The binder covered a largely hydrophobic surface of an sce7725 family protein, made up of an exposed strand edge, a neighbouring helix and the start of the chain. The starting design, a 79-residue minibinder, paired its first strand with that edge and laid its second helix alongside.

Target sequence: MYYPYLYARRGEVLAFRDVVNQLKADGTVIPVLEPVSSNISSLRLALDAAKKAAQPAYVVINPFLGKFKDVDDATKAWMIDAVSIVKSNPFVRPTFIAGQNETLPQLRAFVKAWGGREAGVTCPLR

Starting binder: MQVFAELPDGTVLELDLSKKNIVKVRIVREKRPDGSPYFGSPDSYDDESSITLTDKESILEFIDKLPEFVKEVAKELLK

Structure prediction before any mutation:
Amino acid sequence: MYYPYLYARRGEVLAFRDVVNQLKADGTVIPVLEPVSSNISSLRLALDAAKKAAQPAYVVINPFLGKFKDVDDATKAWMIDAVSIVKSNPFVRPTFIAGQNETLPQLRAFVKAWGGREAGVTCPLR
Amino acid sequence: MQVFAELPDGTVLELDLSKKNIVKVRIVREKRPDGSPYFGSPDSYDDESSITLTDKESILEFIDKLPEFVKEVAKELLK
Repeated sequence: MYYPYLYARRGEVLAFRDVVNQLKADGTVIPVLEPVSSNISSLRLALDAAKKAAQPAYVVINPFLGKFKDVDDATKAWMIDAVSIVKSNPFVRPTFIAGQNETLPQLRAFVKAWGGREAGVTCPLR
Repeated sequence: MQVFAELPDGTVLELDLSKKNIVKVRIVREKRPDGSPYFGSPDSYDDESSITLTDKESILEFIDKLPEFVKEVAKELLK
């Protein structure tokens, strides 16, 4: 099983969308997507296509890079939308990115919310 | 739960902790070309080392040897 890691920029998520049926037919590839833009439109299109194909993907739902360094109306709206996507799409595997301060309390909250389904954790180099 | 961890030597550690008495470990030694995390590839990573730990003592010894930030995550998920 192979887990290619992608930043969830427009080009990367649309490329995933375009090959989702081939990935499902192969059955050995599950991408890991880390959001860096508060624009959710391309990610929604890619995840909708993945749902239709029954292709799983890991999606980081607590991003902190790129636009997510800012806490503003756009990043807050993205967080609400991401939770809605996870709840409505069983092929999205919610993923927690570790390594910030207070990682264990936040991880416990993540496990409480999502530990009953397929989920992931990323531990990038600190 | 699937864990993807970047190690200081550029290896990627992939842990399947979905079952508490079975730990599947995959070690991928290829460095990332763009500085982003890279978790496996069909072209190069199938030939890396892979082990399955089913013995509780072996699991605890393995977890204890992980870098501190990964160890804390693994211990929490195995509770």

All structures and effects came from computing and comparing predicted complexes, and none was measured.

The first mutant changed binder Phe39 to Tyr, in a loop position with no stable target contact. With this edit, the predicted affinity stayed where it was. Tyr39 reached target Tyr3, Pro4 and Tyr5, apparently for no net benefit, and the starting design remained the running best.

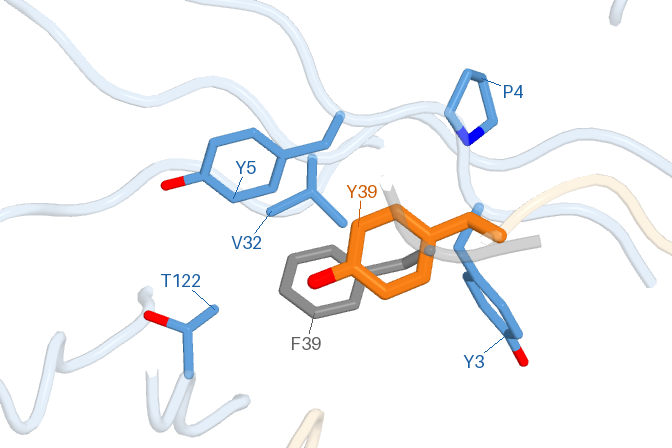
Phe39 to Tyr, with the old side chain gray, the new one orange, and target Tyr3, Pro4, Tyr5, Val32 and Thr122 blue. Dashes in these pictures mark polar contacts in a single prediction; the discussion ignores those that don't recur across predictions.

Binder Gln2 to Asn came with Asp46 to Gly. Gln2, in the first strand, touched target Tyr58 and made backbone hydrogen bonds to Ala119 and Val121; Asp46, in the fourth, had no regular partner. Swapped into the running best, the pair did not alter predicted binding and was dropped. Asn2 kept the backbone bonds and hydrogen-bonded to Tyr58, perhaps an even trade for the lost packing.

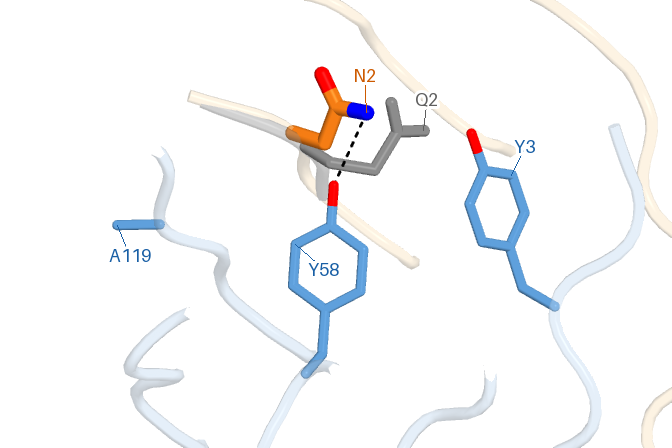
Gln2 to Asn beside target Tyr3, Tyr58 and Ala119.

Glu76 to Asn altered a residue in the binder's second helix that lay against target Leu104, Leu107 and Arg108 and formed a salt bridge with the arginine. This mutant was predicted to bind far less strongly than the running best. No reliable pose emerged, but a shorter, uncharged side chain would probably forfeit both the salt bridge and some packing.

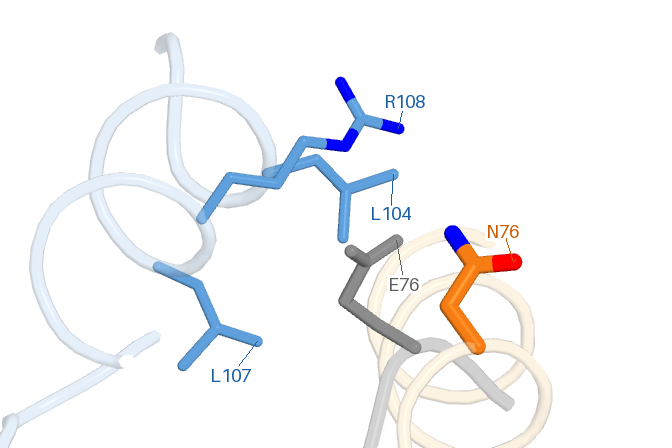
Glu76 to Asn, laid onto the earlier design's pose, with target Leu104, Leu107 and Arg108.

Phe4 to Leu and Ala5 to Arg both fell in the binder's first strand. Phe4 sat among target Tyr3, Val32, Tyr58 and Thr122, its backbone bonded to Val121 and Cys123, while Ala5 only grazed Cys123. The computed consequence for complex formation was a loss. The pose was uncertain; leucine may have underfilled the pocket, though the arginine could also have been responsible.

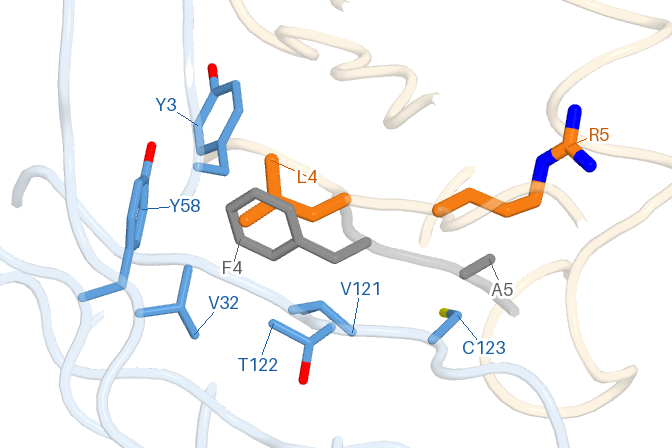
Phe4 to Leu and Ala5 to Arg with target Tyr3, Val32, Tyr58 and Val121 through Cys123.

Another mutant combined Phe4 to Tyr, in the same pocket, with Ser41 to Leu, at a binder loop position without lasting contact. The modelled hold on the target loosened. The binder could not be placed with confidence. Burying a hydroxyl may have been costly, but the two edits were not separated.

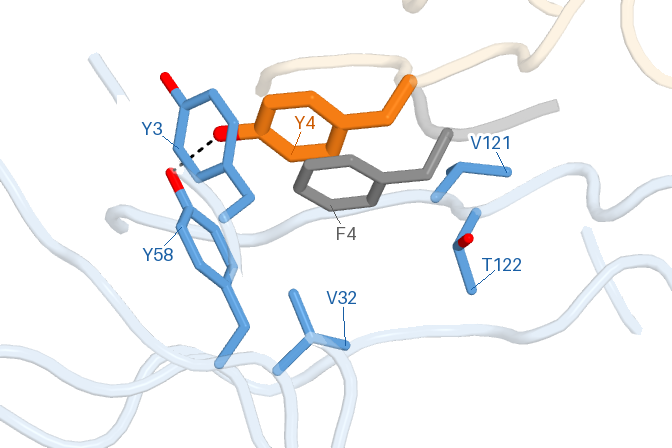
Phe4 to Tyr among target Tyr3, Val32, Tyr58, Val121 and Thr122.

Ile51 to Phe changed a residue in the binder's fourth strand that made no consistent target contact. The edit was predicted to enhance affinity and entered the running best. Phe51 also stayed off the target, but binder Phe39 now met target Pro4 and Leu6, and the backbone of binder Gly40 hydrogen-bonded to target Tyr2. The ring may have acted indirectly, repositioning that loop.

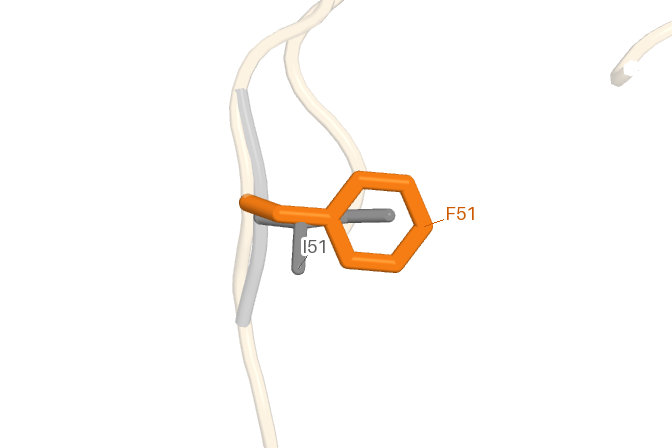
Ile51 to Phe, with no target residue near enough to draw.

Binder Gln2 to Ile was paired with Phe69 to His. Gln2 rested on target Tyr58, and Phe69, in the second helix, on target Cys123. Predicted affinity rose, and both edits were carried forward. Ile2 kept the strand pairing and added target Tyr3, while His69 added target Leu125. Elsewhere the binder gained contacts with target Met1 and Leu104 and lost some with Tyr2. Branched, nonpolar isoleucine plausibly suited a strand beside two aromatic rings, although this mutant alone could not apportion the credit.

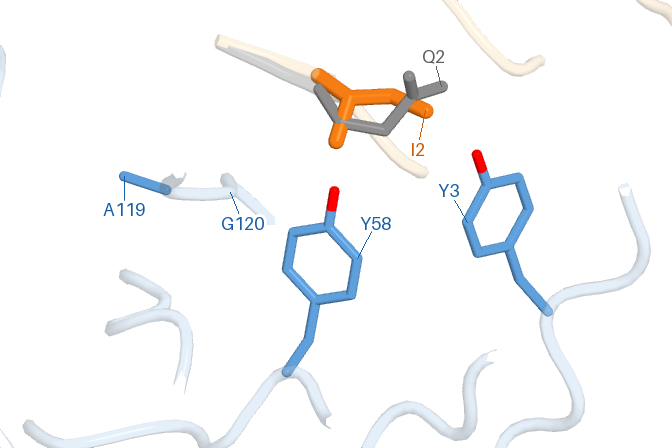
Gln2 to Ile beside target Tyr3, Tyr58, Ala119 and Gly120.

Next came binder Arg26 to Val with Pro37 to Ile. Arg26, in the third strand, hydrogen-bonded to the backbone of target Met1; Pro37, in a loop, had no settled contact. Swapped into the running best, the pair severely impaired predicted binding. Val26 made a backbone bond to target Tyr3 and Ile37 reached target Leu6 and Glu12, but the binder's first strand lost packing at Tyr3 and Pro124. Losing the arginine's bond or the proline's rigidity may have outweighed the additions.

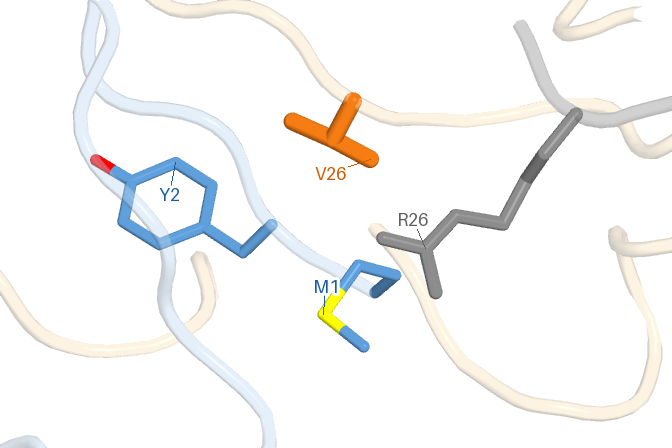
Arg26 to Val near target Met1 and Tyr2, with the old binder laid onto the new pose.

Ile2 to Leu and Val3 to Tyr changed neighbours in the binder's first strand. Ile2 lay against target Tyr3 and Tyr58, while Val3 brushed Val121 and Cys123. The mutant seemed, as modelled, to bind less strongly than the running best. Leu2 kept the same partners and the new tyrosine pressed on Val121 and Cys123, but binder Phe4 lost target Tyr58 and binder His69 lost Cys123. Crowding, or removing two strand-favoring side chains, could have been the cause.

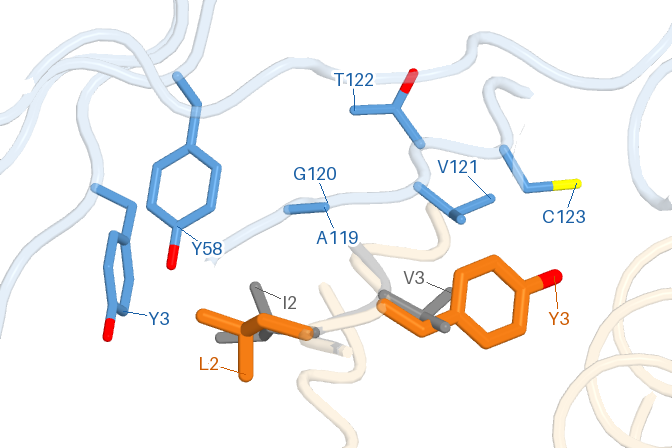
Ile2 to Leu and Val3 to Tyr with target Tyr3, Tyr58 and Ala119 through Cys123.

Ser49 to Ala removed a hydroxyl in the binder's fourth strand, at a position with no persistent target contact. The predicted result for complex formation was a gain, and the edit was kept. Ala49 made no contact of its own, yet binder Val28 met target Tyr2, and binder Phe39 reached target Phe16 and Val19. A small internal adjustment may have seated the loop against this hydrophobic helix.

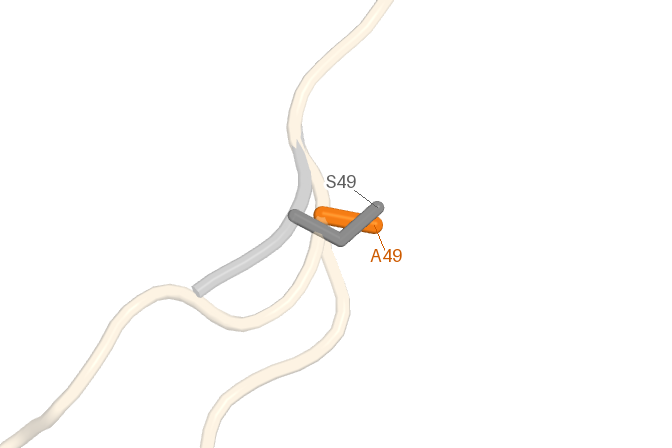
Ser49 to Ala, with no target residue close enough to show.

Binder Pro8 to Lys was combined with Arg26 to Gln. Pro8, in a loop, touched target Leu125, and Arg26 bonded to the backbone of target Met1. The binder's predicted hold loosened. Both new residues preserved those interactions, but binder Val28 and Pro42 left target Tyr2, and binder Phe39 left target Leu23. The cost appeared to lie in this surrounding packing.

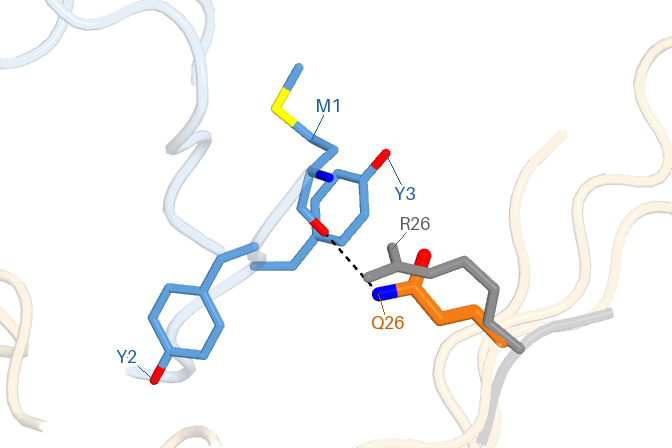
Arg26 to Gln beside target Met1, Tyr2 and Tyr3.

Binder Phe4 to Trp and Leu77 to Trp replaced the pocket phenylalanine and a second-helix residue resting on target Leu107. The pair was computed to reduce affinity sharply. The pose shifted: Trp4 lost target Thr122, Trp77 lay on target Gly115 instead of Leu107, and other binder contacts with Phe110, Tyr58 and Leu125 disappeared. One or both indoles were probably too bulky.

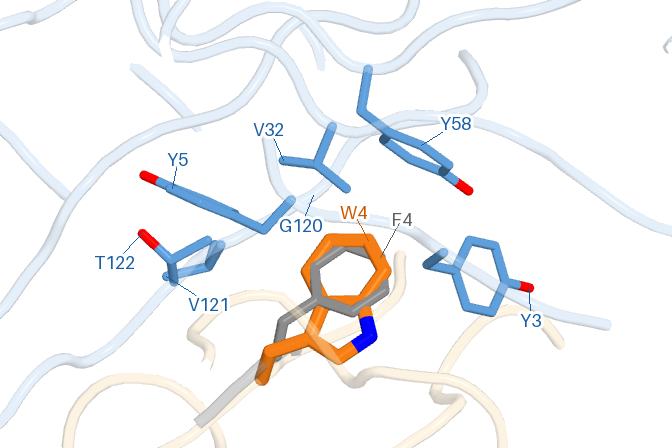
Phe4 to Trp among target Tyr3, Tyr5, Val32, Tyr58 and Thr122.

Phe39 to Met changed the binder loop residue that by then touched target Leu6, Ala15, Phe16, Val19, Leu23 and Pro31. Expected affinity stayed about level, and Phe39 was retained. Methionine kept all those partners except Ala15 and Pro31, suggesting that a flexible hydrophobic chain could stand in for the ring.

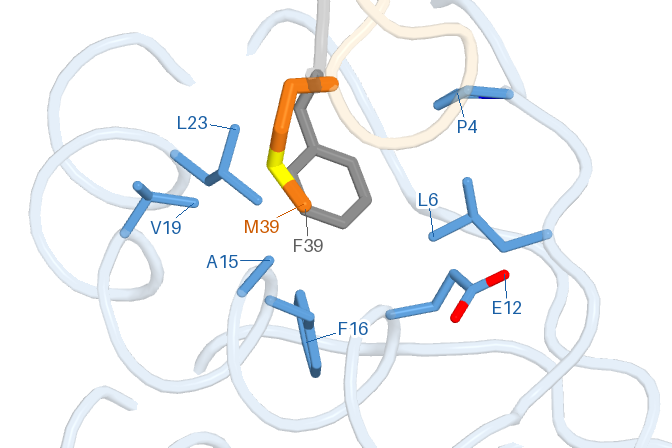
Phe39 to Met with target Leu6, Ala15, Phe16, Val19 and Leu23.

Glu14 to Ile altered a residue in the binder's second strand that leaned on target Tyr3. Placed in the running best, it greatly impaired modelled binding. Ile14 still touched Tyr3, but the binder moved, gaining contacts with target Tyr5, Thr122 and Cys123 and losing others with Tyr2, Gly120 and Leu125. The local contact did not explain the movement.

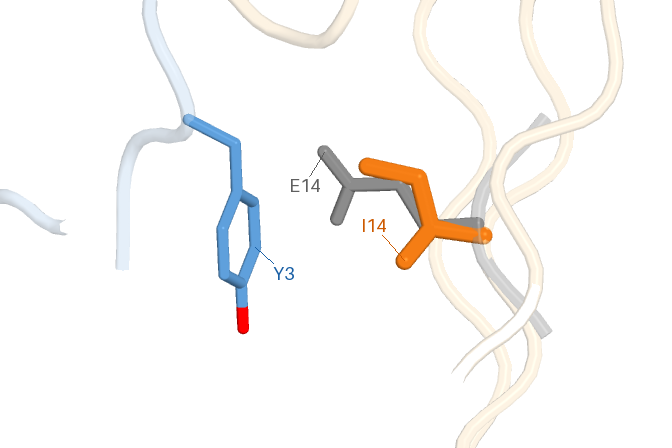
Glu14 to Ile beside target Tyr3.

Binder Pro8 to Lys was then tried alone, where proline touched target Leu125. This mutant was predicted to bind about as strongly as the running best and was not adopted. Lys8 still touched Leu125, presumably through its aliphatic stem. That pointed to Arg26 to Gln as the likely source of the earlier pair's loss.

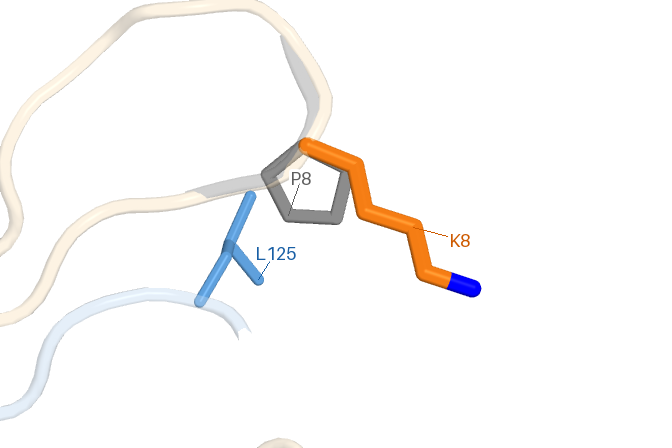
Pro8 to Lys beside target Leu125.

Ile2 to Gln restored the binder's original residue where isoleucine touched target Tyr3 and Tyr58. The computed hold on the target loosened, so Ile2 stayed. Gln2 kept Tyr58 and the backbone bonds but lost Tyr3, and binder contacts with target Tyr2 and Thr28 also lapsed. This supported a contribution from isoleucine itself, probably through nonpolar packing, and left the value of binder His69 unresolved.

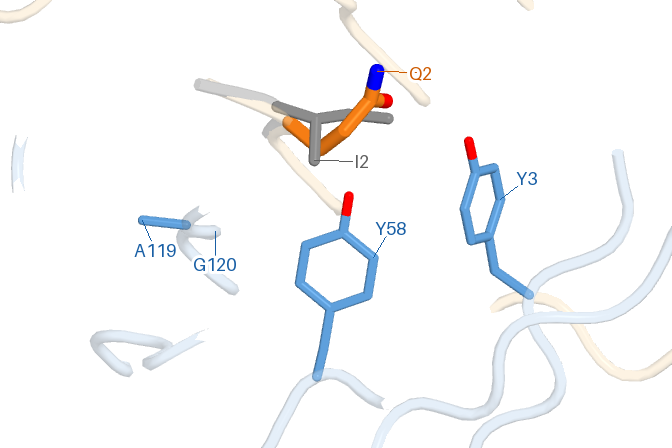
Ile2 to Gln beside target Tyr3, Tyr58, Ala119 and Gly120.

The best design overall carried Gln2 to Ile, Ser49 to Ala, Ile51 to Phe and Phe69 to His. It was predicted to bind far better than the start, with a confidently modelled interface.

Final binder: MIVFAELPDGTVLELDLSKKNIVKVRIVREKRPDGSPYFGSPDSYDDEASFTLTDKESILEFIDKLPEHVKEVAKELLK

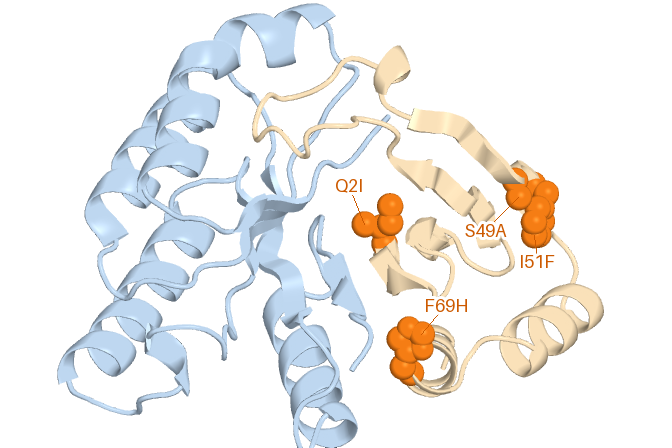
The final complex, with the target pale blue, the binder pale orange and side chains that differ from the start as orange spheres.

The predictions favored a binder strand paired with target Ala119, Val121 and Cys123, presenting isoleucine at position 2 and phenylalanine at position 4 to target Tyr3 and Tyr58. Around it, they favored binder Glu76 opposite target Arg108, binder Glu14 beside target Tyr3, and probably binder Arg26 at the target's N-terminus. At binder position 39, either phenylalanine or methionine suited the hydrophobic patch around target Phe16 and Val19, and position 8 accepted proline or lysine. Binder Ala49 and Phe51 helped without steady target contacts of their own.

The predictions argued against asparagine at binder position 76 and isoleucine at 14. Every mutant that replaced Phe4 or enlarged position 3 or 77 also fared worse, though each carried a second edit. Both mutants that shifted the binder's pose were predicted to bind far more weakly, despite the new contacts they made.